# Redesigning a minibinder against a YbaB/EbfC family protein

Target, a YbaB/EbfC DNA-binding family protein from *Nocardia* (possibly one domain of it): MSNPVMDEIEARARRALNRLRDLGDEMAKVRARESSEDGAVTVEVDGSGALRDLRFTSAVSRMSPGEFEQVVVSTAHRAAAEAMARMGALITEFNEESAAQT

Starting binder, a 72-residue minibinder: GRLSRRLRRRLAAYFEALLAELRASGASPARRRRRMRAFLSLVLGAQARSGRESDDEVERFIREGFAEIMRS

Here is the predicted structure of the unmutated complex.
């Protein structure tokens, strides 16, 4: 025999868990992709800033090792900054939605 | 040739590992340059093999080359 009060509590809990799960899913989908100025290096990172893809053109063959490192690292830093900004926006939106539930 | 996304993902993971090791070990400027030159050579070698060898063969080339870099 169902209890209407407990049914409503369970439904509210389920909706809250679904919203948290949805936030986690959106965060897991975050990707950012950046290219060096000349297009020689393209970097993709995930929401944590971890490298997901490195793509190079033949132009890298003319780079010194120091130039190669600097170009890849600086491109990765820009991609990571973008990814982190998108992660922050998702969290801010989630927090604002949670605060509106009074 | 152009590297598949699978091989580009492998290179990305290896480069990240190389940077982490260079940072943790406090690598000298000379050691840093030497390893970065070796990694660049590995990238160029993988690109040259792509389309001529299978992705499994190119991945093995990348894996073995990276292991050598980390031992040097």
């Amino acid at each position: 025999m169902s209890n209407p009060v407990m049914d409503e509590i369970e439904a509210r809990a389920r909706r809250a868990l679904n919203r948290l799960r949805d936030l986690g899913d959106e965060m897991a989908k975050v990707r950012a992709r950046e290219s060096s100025e000349d297009g020689a290096v393209t970097v993709e990172v995930d929401g944590s800033g971890a490298l997901r893809d490195l793509r190079f053109t033949s132009a890298v063959s003319r780079m010194s090792p120091g130039e190669f490192e600097q170009v890849v690292v600086s491109t990765a830093h820009r991609a990571a900054a973008e990814a982190m900004a998108r992660m922050g926006a998702l969290i801010t939106e989630f927090n604002e939605e949670s605060a509106a539930q009074t | 040739g152009r590297l598949s996304r699978r091989l580009r993902r492998r290179l990305a993971a290896y480069f990240e590992a190389l940077l982490a090791e260079l940072r943790a070990s406090g690598a000298s400027p000379a050691r840093r340059r030497r390893r970065m030159r070796a990694f660049l050579s590995l990238v160029l070698g993988a690109q040259a093999r792509s389309g001529r060898e299978s992705d499994d063969e190119v991945e093995r080339f990348i894996r073995e080359g990276f292991a050598e870099i980390m031992r040097s």

All structures and binding effects described here come from computation, not from experiment.

The site on the target combines three kinds of surface. Its strands supply Arg33, Glu44 and the run from Arg52 to Phe56, a mix of charged and greasy residues. Loops add Gly49, Ala50, Leu51, Thr57, Met63 and Ser64. Its helices bring Val60, Ser61, Pro65, Phe68, Glu69, Val72 and Val73.

The starting binder meets this site with two helices. On helix 1, Arg5 and Arg8 form salt bridges with the target's acids, while Ala12, Phe15 and Leu19 cover nonpolar side chains. On helix 2, Arg32 pairs with the target's Glu69, and Met36, Phe39, Leu40 and Val43 lie over its hydrophobic patch. Each round changes two binder residues in the best design so far, called the template.

## Round 1: R9K/V43S

The swaps R9K, on helix 1, and V43S, on helix 2, together underperform the template in silico, so the starting design stays. Lys9 still lies against the target's Arg52, and like the arginine before it, it brings positive charge near positive charge. Ser43 still touches the target's Phe56, but a small polar side chain probably offers that aromatic ring less than valine does. Binder Ala12 also loses its contact with Leu54. The pair leaves the blame unassigned.

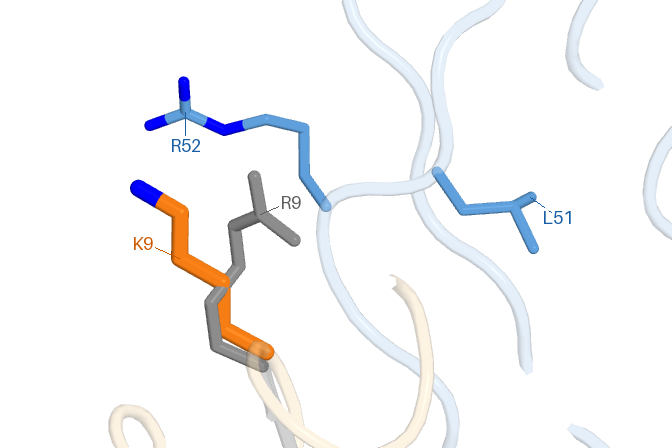
R9K on the binder, with the old side chain in gray, the new one in orange and the target's Leu51 and Arg52 in blue. The close-ups each come from a single predicted structure, whose polar contacts are dashed; the text follows the consensus of the predictions, so the two can differ.

## Round 2: R9K/L40A

R9K returns, now beside L40A on helix 2, and the pair underperforms by a wide margin in silico; the template is unchanged. Leu40 rests on the target's Val60 and Phe68, whereas Ala40 reaches only Phe68. The likely cost is lost hydrophobic surface. Lys9 keeps its unfavorable closeness to Arg52 and loses its packing there, so it may contribute too.

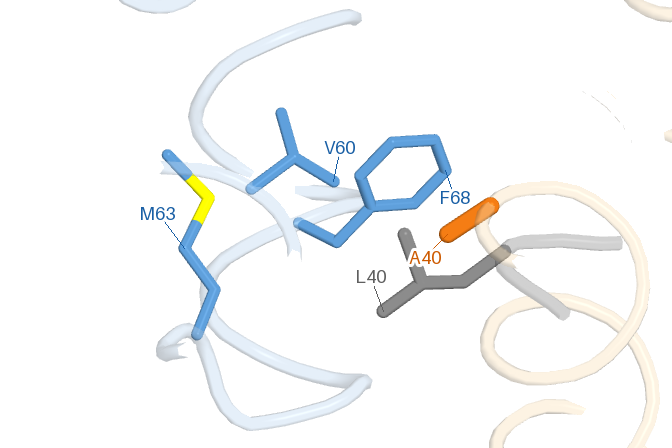
L40A on the binder, beside the target's Val60, Met63 and Phe68.

## Round 3: R5N/L11Y

Both swaps, R5N and L11Y, fall on helix 1, and the design underperforms the template heavily in silico. Nothing is carried forward. Arg5 bridges the target's Glu44 and Asp53, though it also sits near the positive Arg33; Asn5 makes no lasting contact at all. Losing a positive charge that faces two acids is a plausible reason for much of the drop. Tyr11 does gain a contact with Phe56, where Leu11 had only a marginal touch on Leu54, but Ala12 and Met36 each lose a contact.

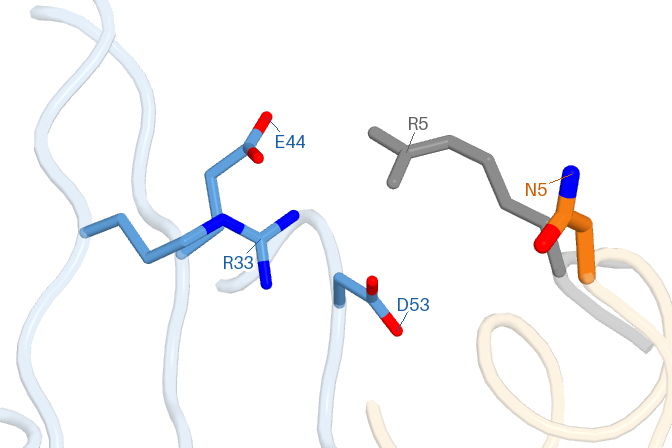
R5N on the binder, with the target's Arg33, Glu44 and Asp53.

## Round 4: L19M/R37P

With L19M on helix 1 and R37P on helix 2, the design performs on a par with the template in silico, and the starting design remains in place. Leu19 sits on the target's Val73, while Met19 makes only fleeting contact with Val73 and Glu69. Pro37 keeps the contact that Arg37 has with Pro65, which suggests that the arginine's charge matters little there. Nearby, Leu44 picks up Val60 as Leu40 lets it go.

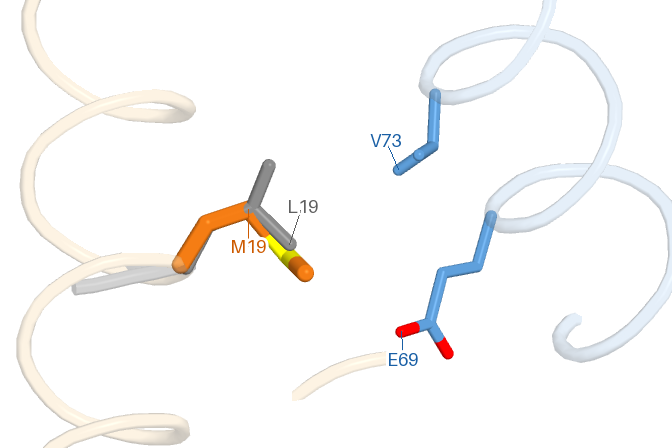
L19M on the binder, next to the target's Glu69 and Val73.

## Round 5: E16Q/L44I

E16Q on helix 1 and L44I on helix 2 together outperform the template in silico, and both are carried forward. Gln16 keeps the hydrogen bond to the backbone of the target's Leu51 and adds contact with Ala50. Glu16 has no positive partner among its contacts, so a neutral side chain may simply suit this loop better. Ile44 stays against Ser61, much as Leu44 did. Met36 loses Phe68, and the gain can't be split between the two swaps.

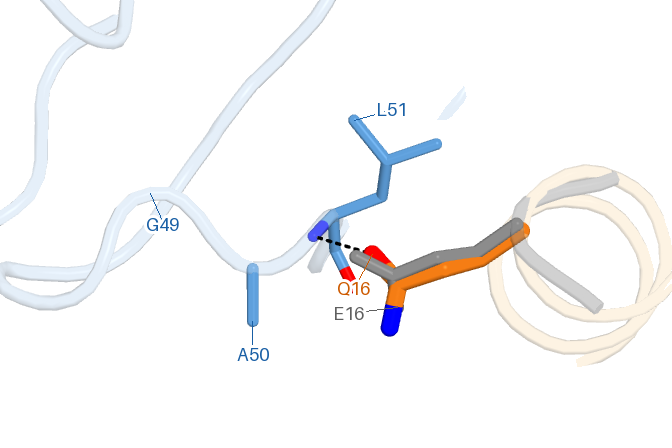
E16Q on the binder, beside the target's Gly49, Ala50 and Leu51.

## Round 6: L19Q/A38G

Next come L19Q on helix 1 and A38G on helix 2, and the design outperforms the template in silico; both swaps join it. Leu19 rests on Val73, whereas Gln19 hydrogen-bonds to the target's Glu69. A polar side chain plausibly fits better beside that acid. Neither Ala38 nor Gly38 has a steady contact with the target, so the contacts are silent on what A38G does. Phe15 gains Leu51 and Val73, taking over the valine that Leu19 gives up.

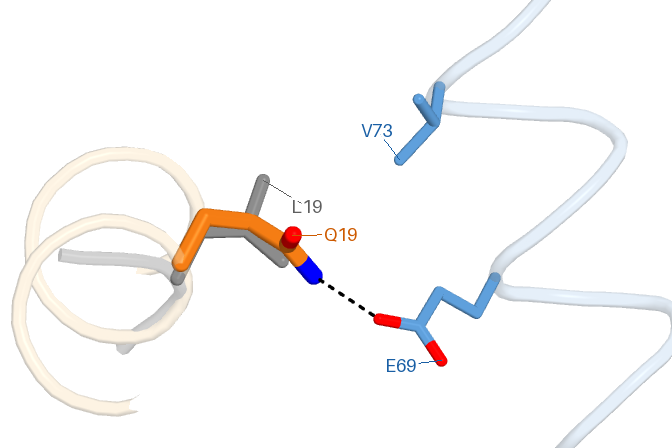
L19Q on the binder, with the target's Glu69 and Val73.

## Round 7: F39Y/I44Y

The swaps F39Y and I44Y, both on helix 2, underperform the template in silico, which therefore keeps Phe39 and Ile44. Tyr39 still covers the target's Phe68. Tyr44 looks busier than Ile44, touching Val60 as well as Ser61 and hydrogen-bonding to the backbone of Ser61. Elsewhere, though, Arg8 loses Leu54, Leu40 loses Val60 and Gln47 loses its hydrogen bond to the backbone of Phe56. The bulkier Tyr44 may gain its contacts at its neighbors' expense.

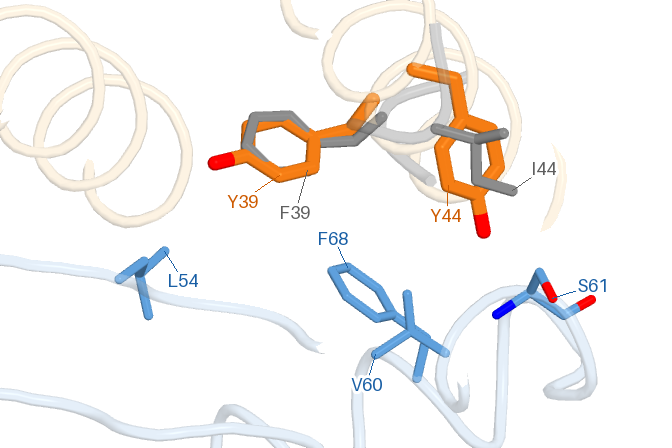
I44Y and F39Y on the binder, around the target's Leu54, Val60, Ser61 and Phe68.

## Round 8: L11F/A12F

Here L11F and A12F place two aromatic rings side by side on helix 1, and the result underperforms badly in silico. The template stands. Phe11 touches Leu54 and Phe56 as lightly as Leu11 does. Phe12 holds on to Leu51, Asp53 and Leu54 and adds Arg52, but Arg8 loses its contacts with Asp53 and Leu54. The likeliest problem is size: Ala12 sits close to the target, and a large ring there may push neighboring contacts away.

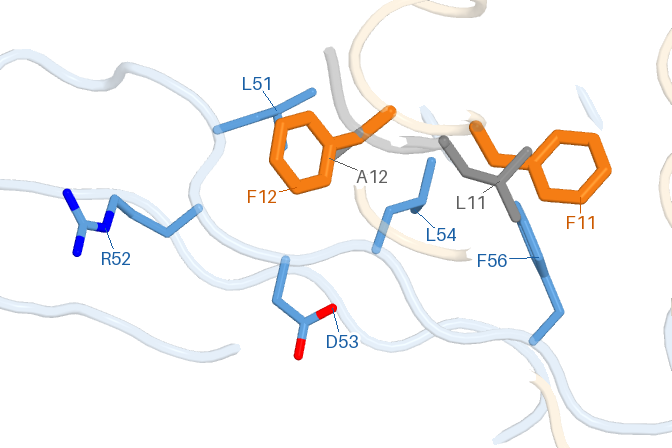
A12F and L11F on the binder, facing the target's Leu51, Arg52, Asp53, Leu54 and Phe56.

## Round 9: R37K/L40K

R37K and L40K, both on helix 2, underperform the template in silico, and neither is kept. Lys37 stays on Pro65 just as Arg37 does. Lys40 holds Phe68, loses Val60, and gains Ser61 along with hydrogen bonds to the backbone of Ser61 and Met63. Those new polar contacts apparently don't repay the cost of putting a charge where leucine had met a hydrophobic patch.

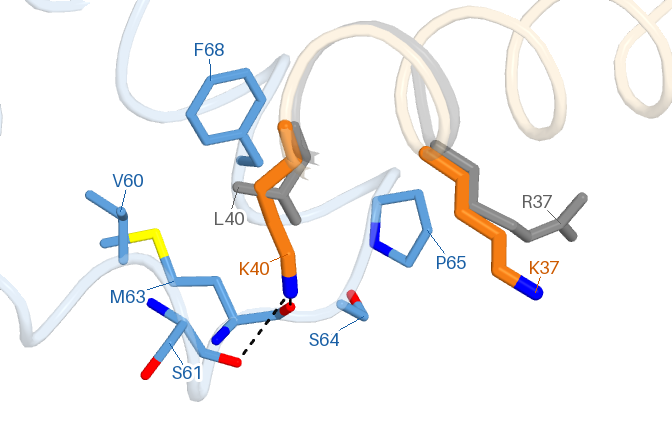
L40K and R37K on the binder, among the target's Val60, Ser61, Met63, Ser64, Pro65 and Phe68.

## Round 10: L11Y/M36Y

L11Y on helix 1 is tried again, this time with M36Y on helix 2, and the design underperforms by a large margin in silico. The template carries on unchanged. The binder shifts on the target. Met36 covers Pro65 and Glu69, but Tyr36 has no lasting contact, and Tyr11 only grazes Val73. Arg8 and Ala12 lose Leu54, and Phe15 loses Val73. Tyrosine's bulk may not fit in the original arrangement, though the data don't say which of the two causes the shift.

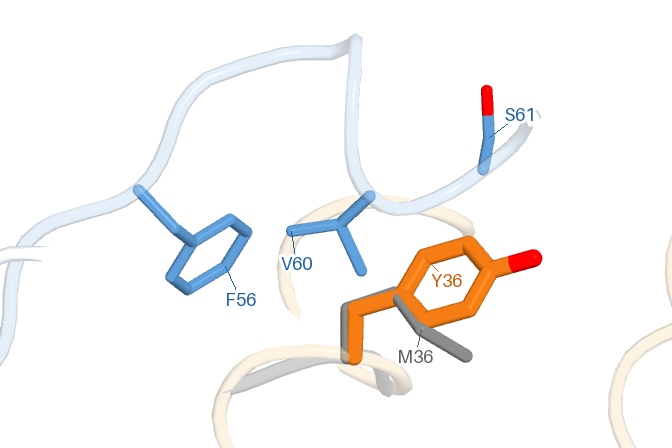
M36Y, with the old binder laid onto the new pose, near the target's Phe56, Val60 and Ser61.

## Round 11: Q16W/A48I

Q16W on helix 1 and A48I on helix 2 leave the design far behind the template in silico, so Gln16 and Ala48 stay. Trp16 still touches Leu51, but it loses Ala50 and the hydrogen bond to Leu51's backbone. A large, mostly nonpolar ring system seems a poor substitute for a compact amide here. Position 48 has no steady contact before or after, so its share is unclear.

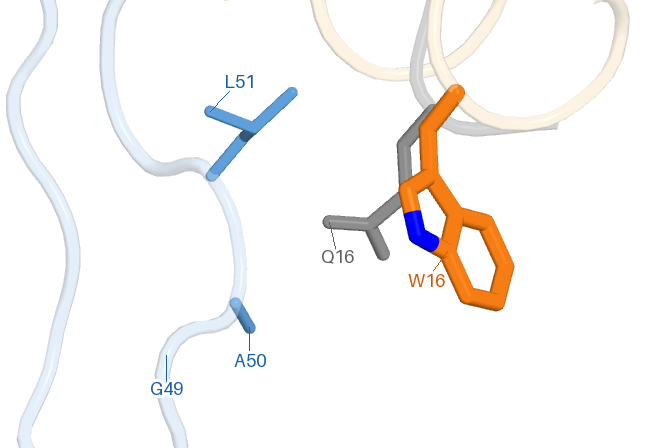
Q16W on the binder, with the target's Gly49, Ala50 and Leu51.

## Round 12: R32F/L40I

Both R32F and L40I lie on helix 2, and the design underperforms severely in silico, leaving the template as it was. The model no longer places this binder reliably, so there are no new contacts to interpret. What is at stake is clear from the template: Arg32 forms a salt bridge with the target's Glu69, and Leu40 covers Val60 and Phe68. Phenylalanine can't replace that charge pairing, which is the simplest suspect, since L40I is a much milder change.

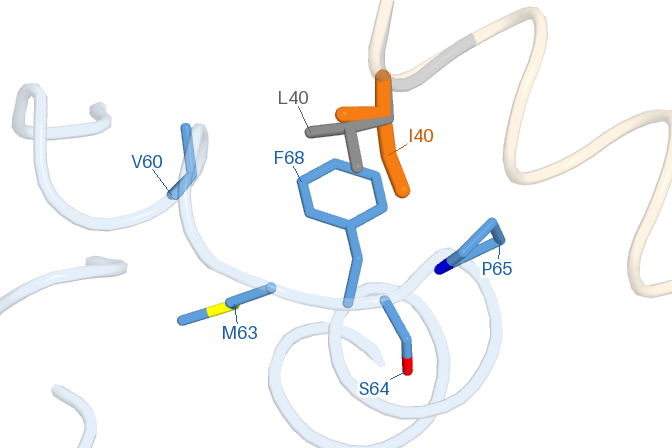
L40I, laid onto the earlier design's pose, near the target's Val60, Met63, Ser64, Pro65 and Phe68.

## Round 13: R33Y/Q47T

R33Y and Q47T, again on helix 2, underperform the template by a wide margin in silico and are dropped. Once more the predicted placement is too uncertain to read. In the template, Arg33 has only slight contact with Pro65, while Gln47 hydrogen-bonds to the backbone of the target's Phe56. Threonine is shorter and may not reach that backbone, but R33Y could be equally responsible.

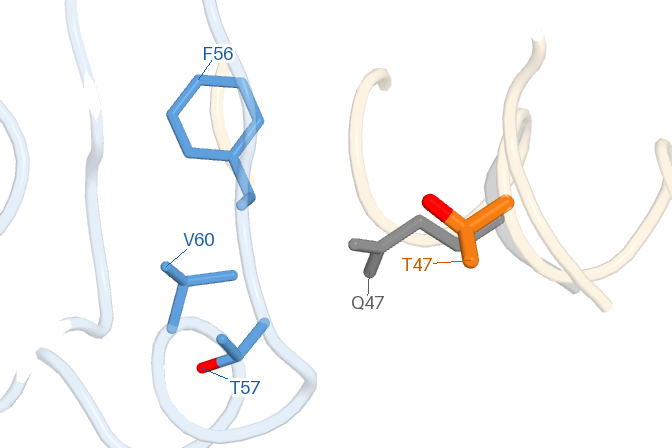
Q47T, laid onto the earlier design's pose, beside the target's Phe56, Thr57 and Val60.

## Round 14: F15D/Q16E

F15D and Q16E are neighbors on helix 1, and together they underperform drastically in silico; the template keeps Phe15 and Gln16. No dependable pose emerges. Phe15 normally sits among Leu51, Leu54, Val72 and Val73 of the target, and an acid in such greasy surroundings is very likely unfavorable. Q16E also restores the glutamate of the starting design, but its separate effect can't be read here.

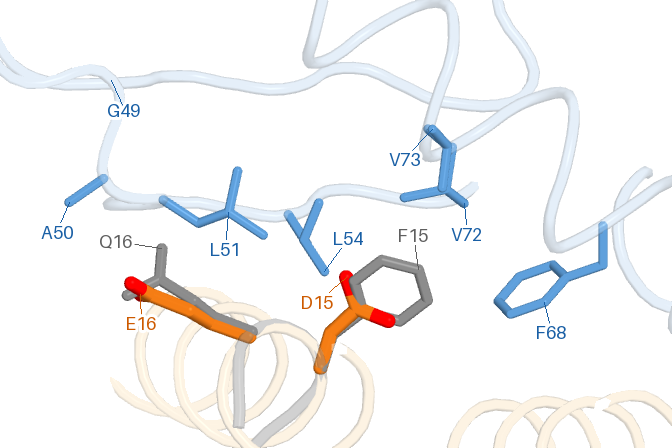
F15D and Q16E, laid onto the earlier design's pose, near the target's Gly49, Ala50, Leu51, Leu54, Phe68, Val72 and Val73.

## Round 15: Q19R/L40R

Q19R on helix 1 and L40R on helix 2 underperform the template in silico, which stays put. Arg19 does what its charge suggests, forming a salt bridge with Glu69 and also touching Val73. Arg40, however, keeps Phe68 but loses Val60, and Phe15 loses Leu51. A charge at position 40 is the likelier weakness, because the new contacts at 19 look favorable.

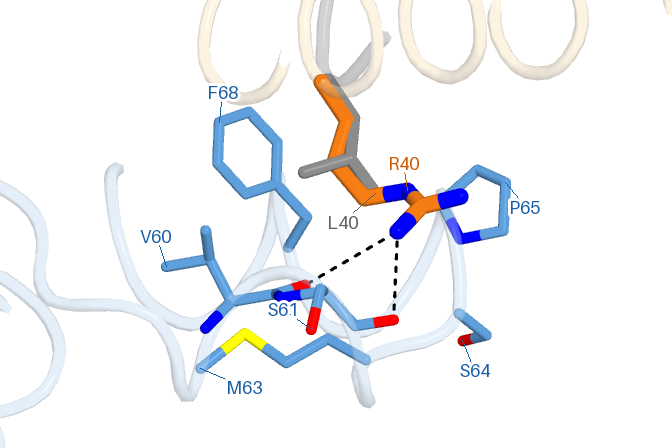
L40R on the binder, around the target's Val60, Ser61, Met63, Ser64, Pro65 and Phe68.

## Round 16: A12E/R32A

A12E on helix 1 and R32A on helix 2 underperform the template by a large margin in silico, and neither is adopted. The binder settles in a different place altogether. Glu12 now pairs with the target's Arg12, and Ala32 rests on its Leu20, both outside the original site. In the template, Ala12 sits near Asp53 and Arg32 pairs with Glu69. Adding one negative charge and removing a positive one plausibly weakens the attraction to those acids.

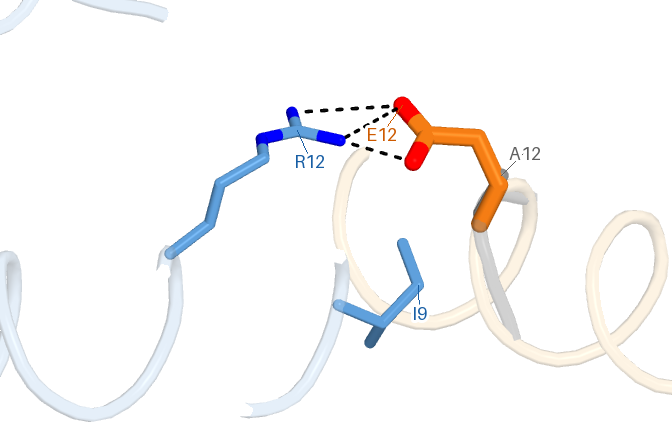
A12E, with the old binder laid onto the new pose, near the target's Ile9 and Arg12.

## The best design

The overall best is the template from round 6, which carries E16Q, L19Q, A38G and L44I. It outperforms the starting design by a large margin in silico, and its interface is predicted with confidence.

Best design: GRLSRRLRRRLAAYFQALQAELRASGASPARRRRRMRGFLSLVIGAQARSGRESDDEVERFIREGFAEIMRS

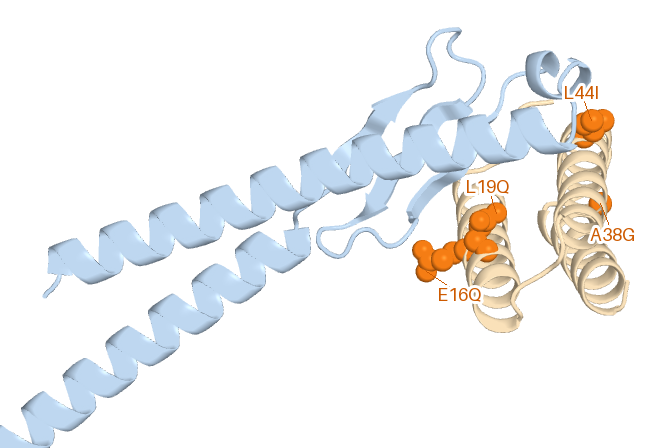
The whole final complex, with the target in pale blue, the binder in pale orange and the side chains that differ from the start as orange spheres.

## What this target wants from a binder

The predictions favor positive charge opposite the target's acids. Arg5 faces Glu44 and Asp53, Arg8 faces Asp53, and Arg32 faces Glu69. Every design that loses Arg5 or Arg32 falls far behind, though always with a second swap alongside; Arg8 is never tested directly.

They also favor a hydrophobic core. Leucine at 40 belongs over Val60 and Phe68: alanine, lysine, arginine and isoleucine all appear in weaker designs, though the isoleucine case is clouded by R32F. Phenylalanine at 15, methionine at 36 and valine at 43 look worth keeping, each on the evidence of a single paired round.

Between these regions, small or neutral polar residues do well. Position 12 seems to need something as small as alanine, since both phenylalanine and glutamate accompany large losses. Glutamine suits 16, beside Leu51, better than tryptophan or probably glutamate. Glutamine also works at 19, near Glu69, where methionine makes little difference and arginine remains unresolved. Gln47 is best left to hold the backbone of Phe56.

What to avoid, then, is charge over the hydrophobic patch, acids on the helix 1 face, and bulky aromatics at 11, 12, 16, 36 or 44. Position 37 is more tolerant: proline there comes at no visible cost. Because every round pairs two swaps, these remain leanings of the model, best tested one change at a time.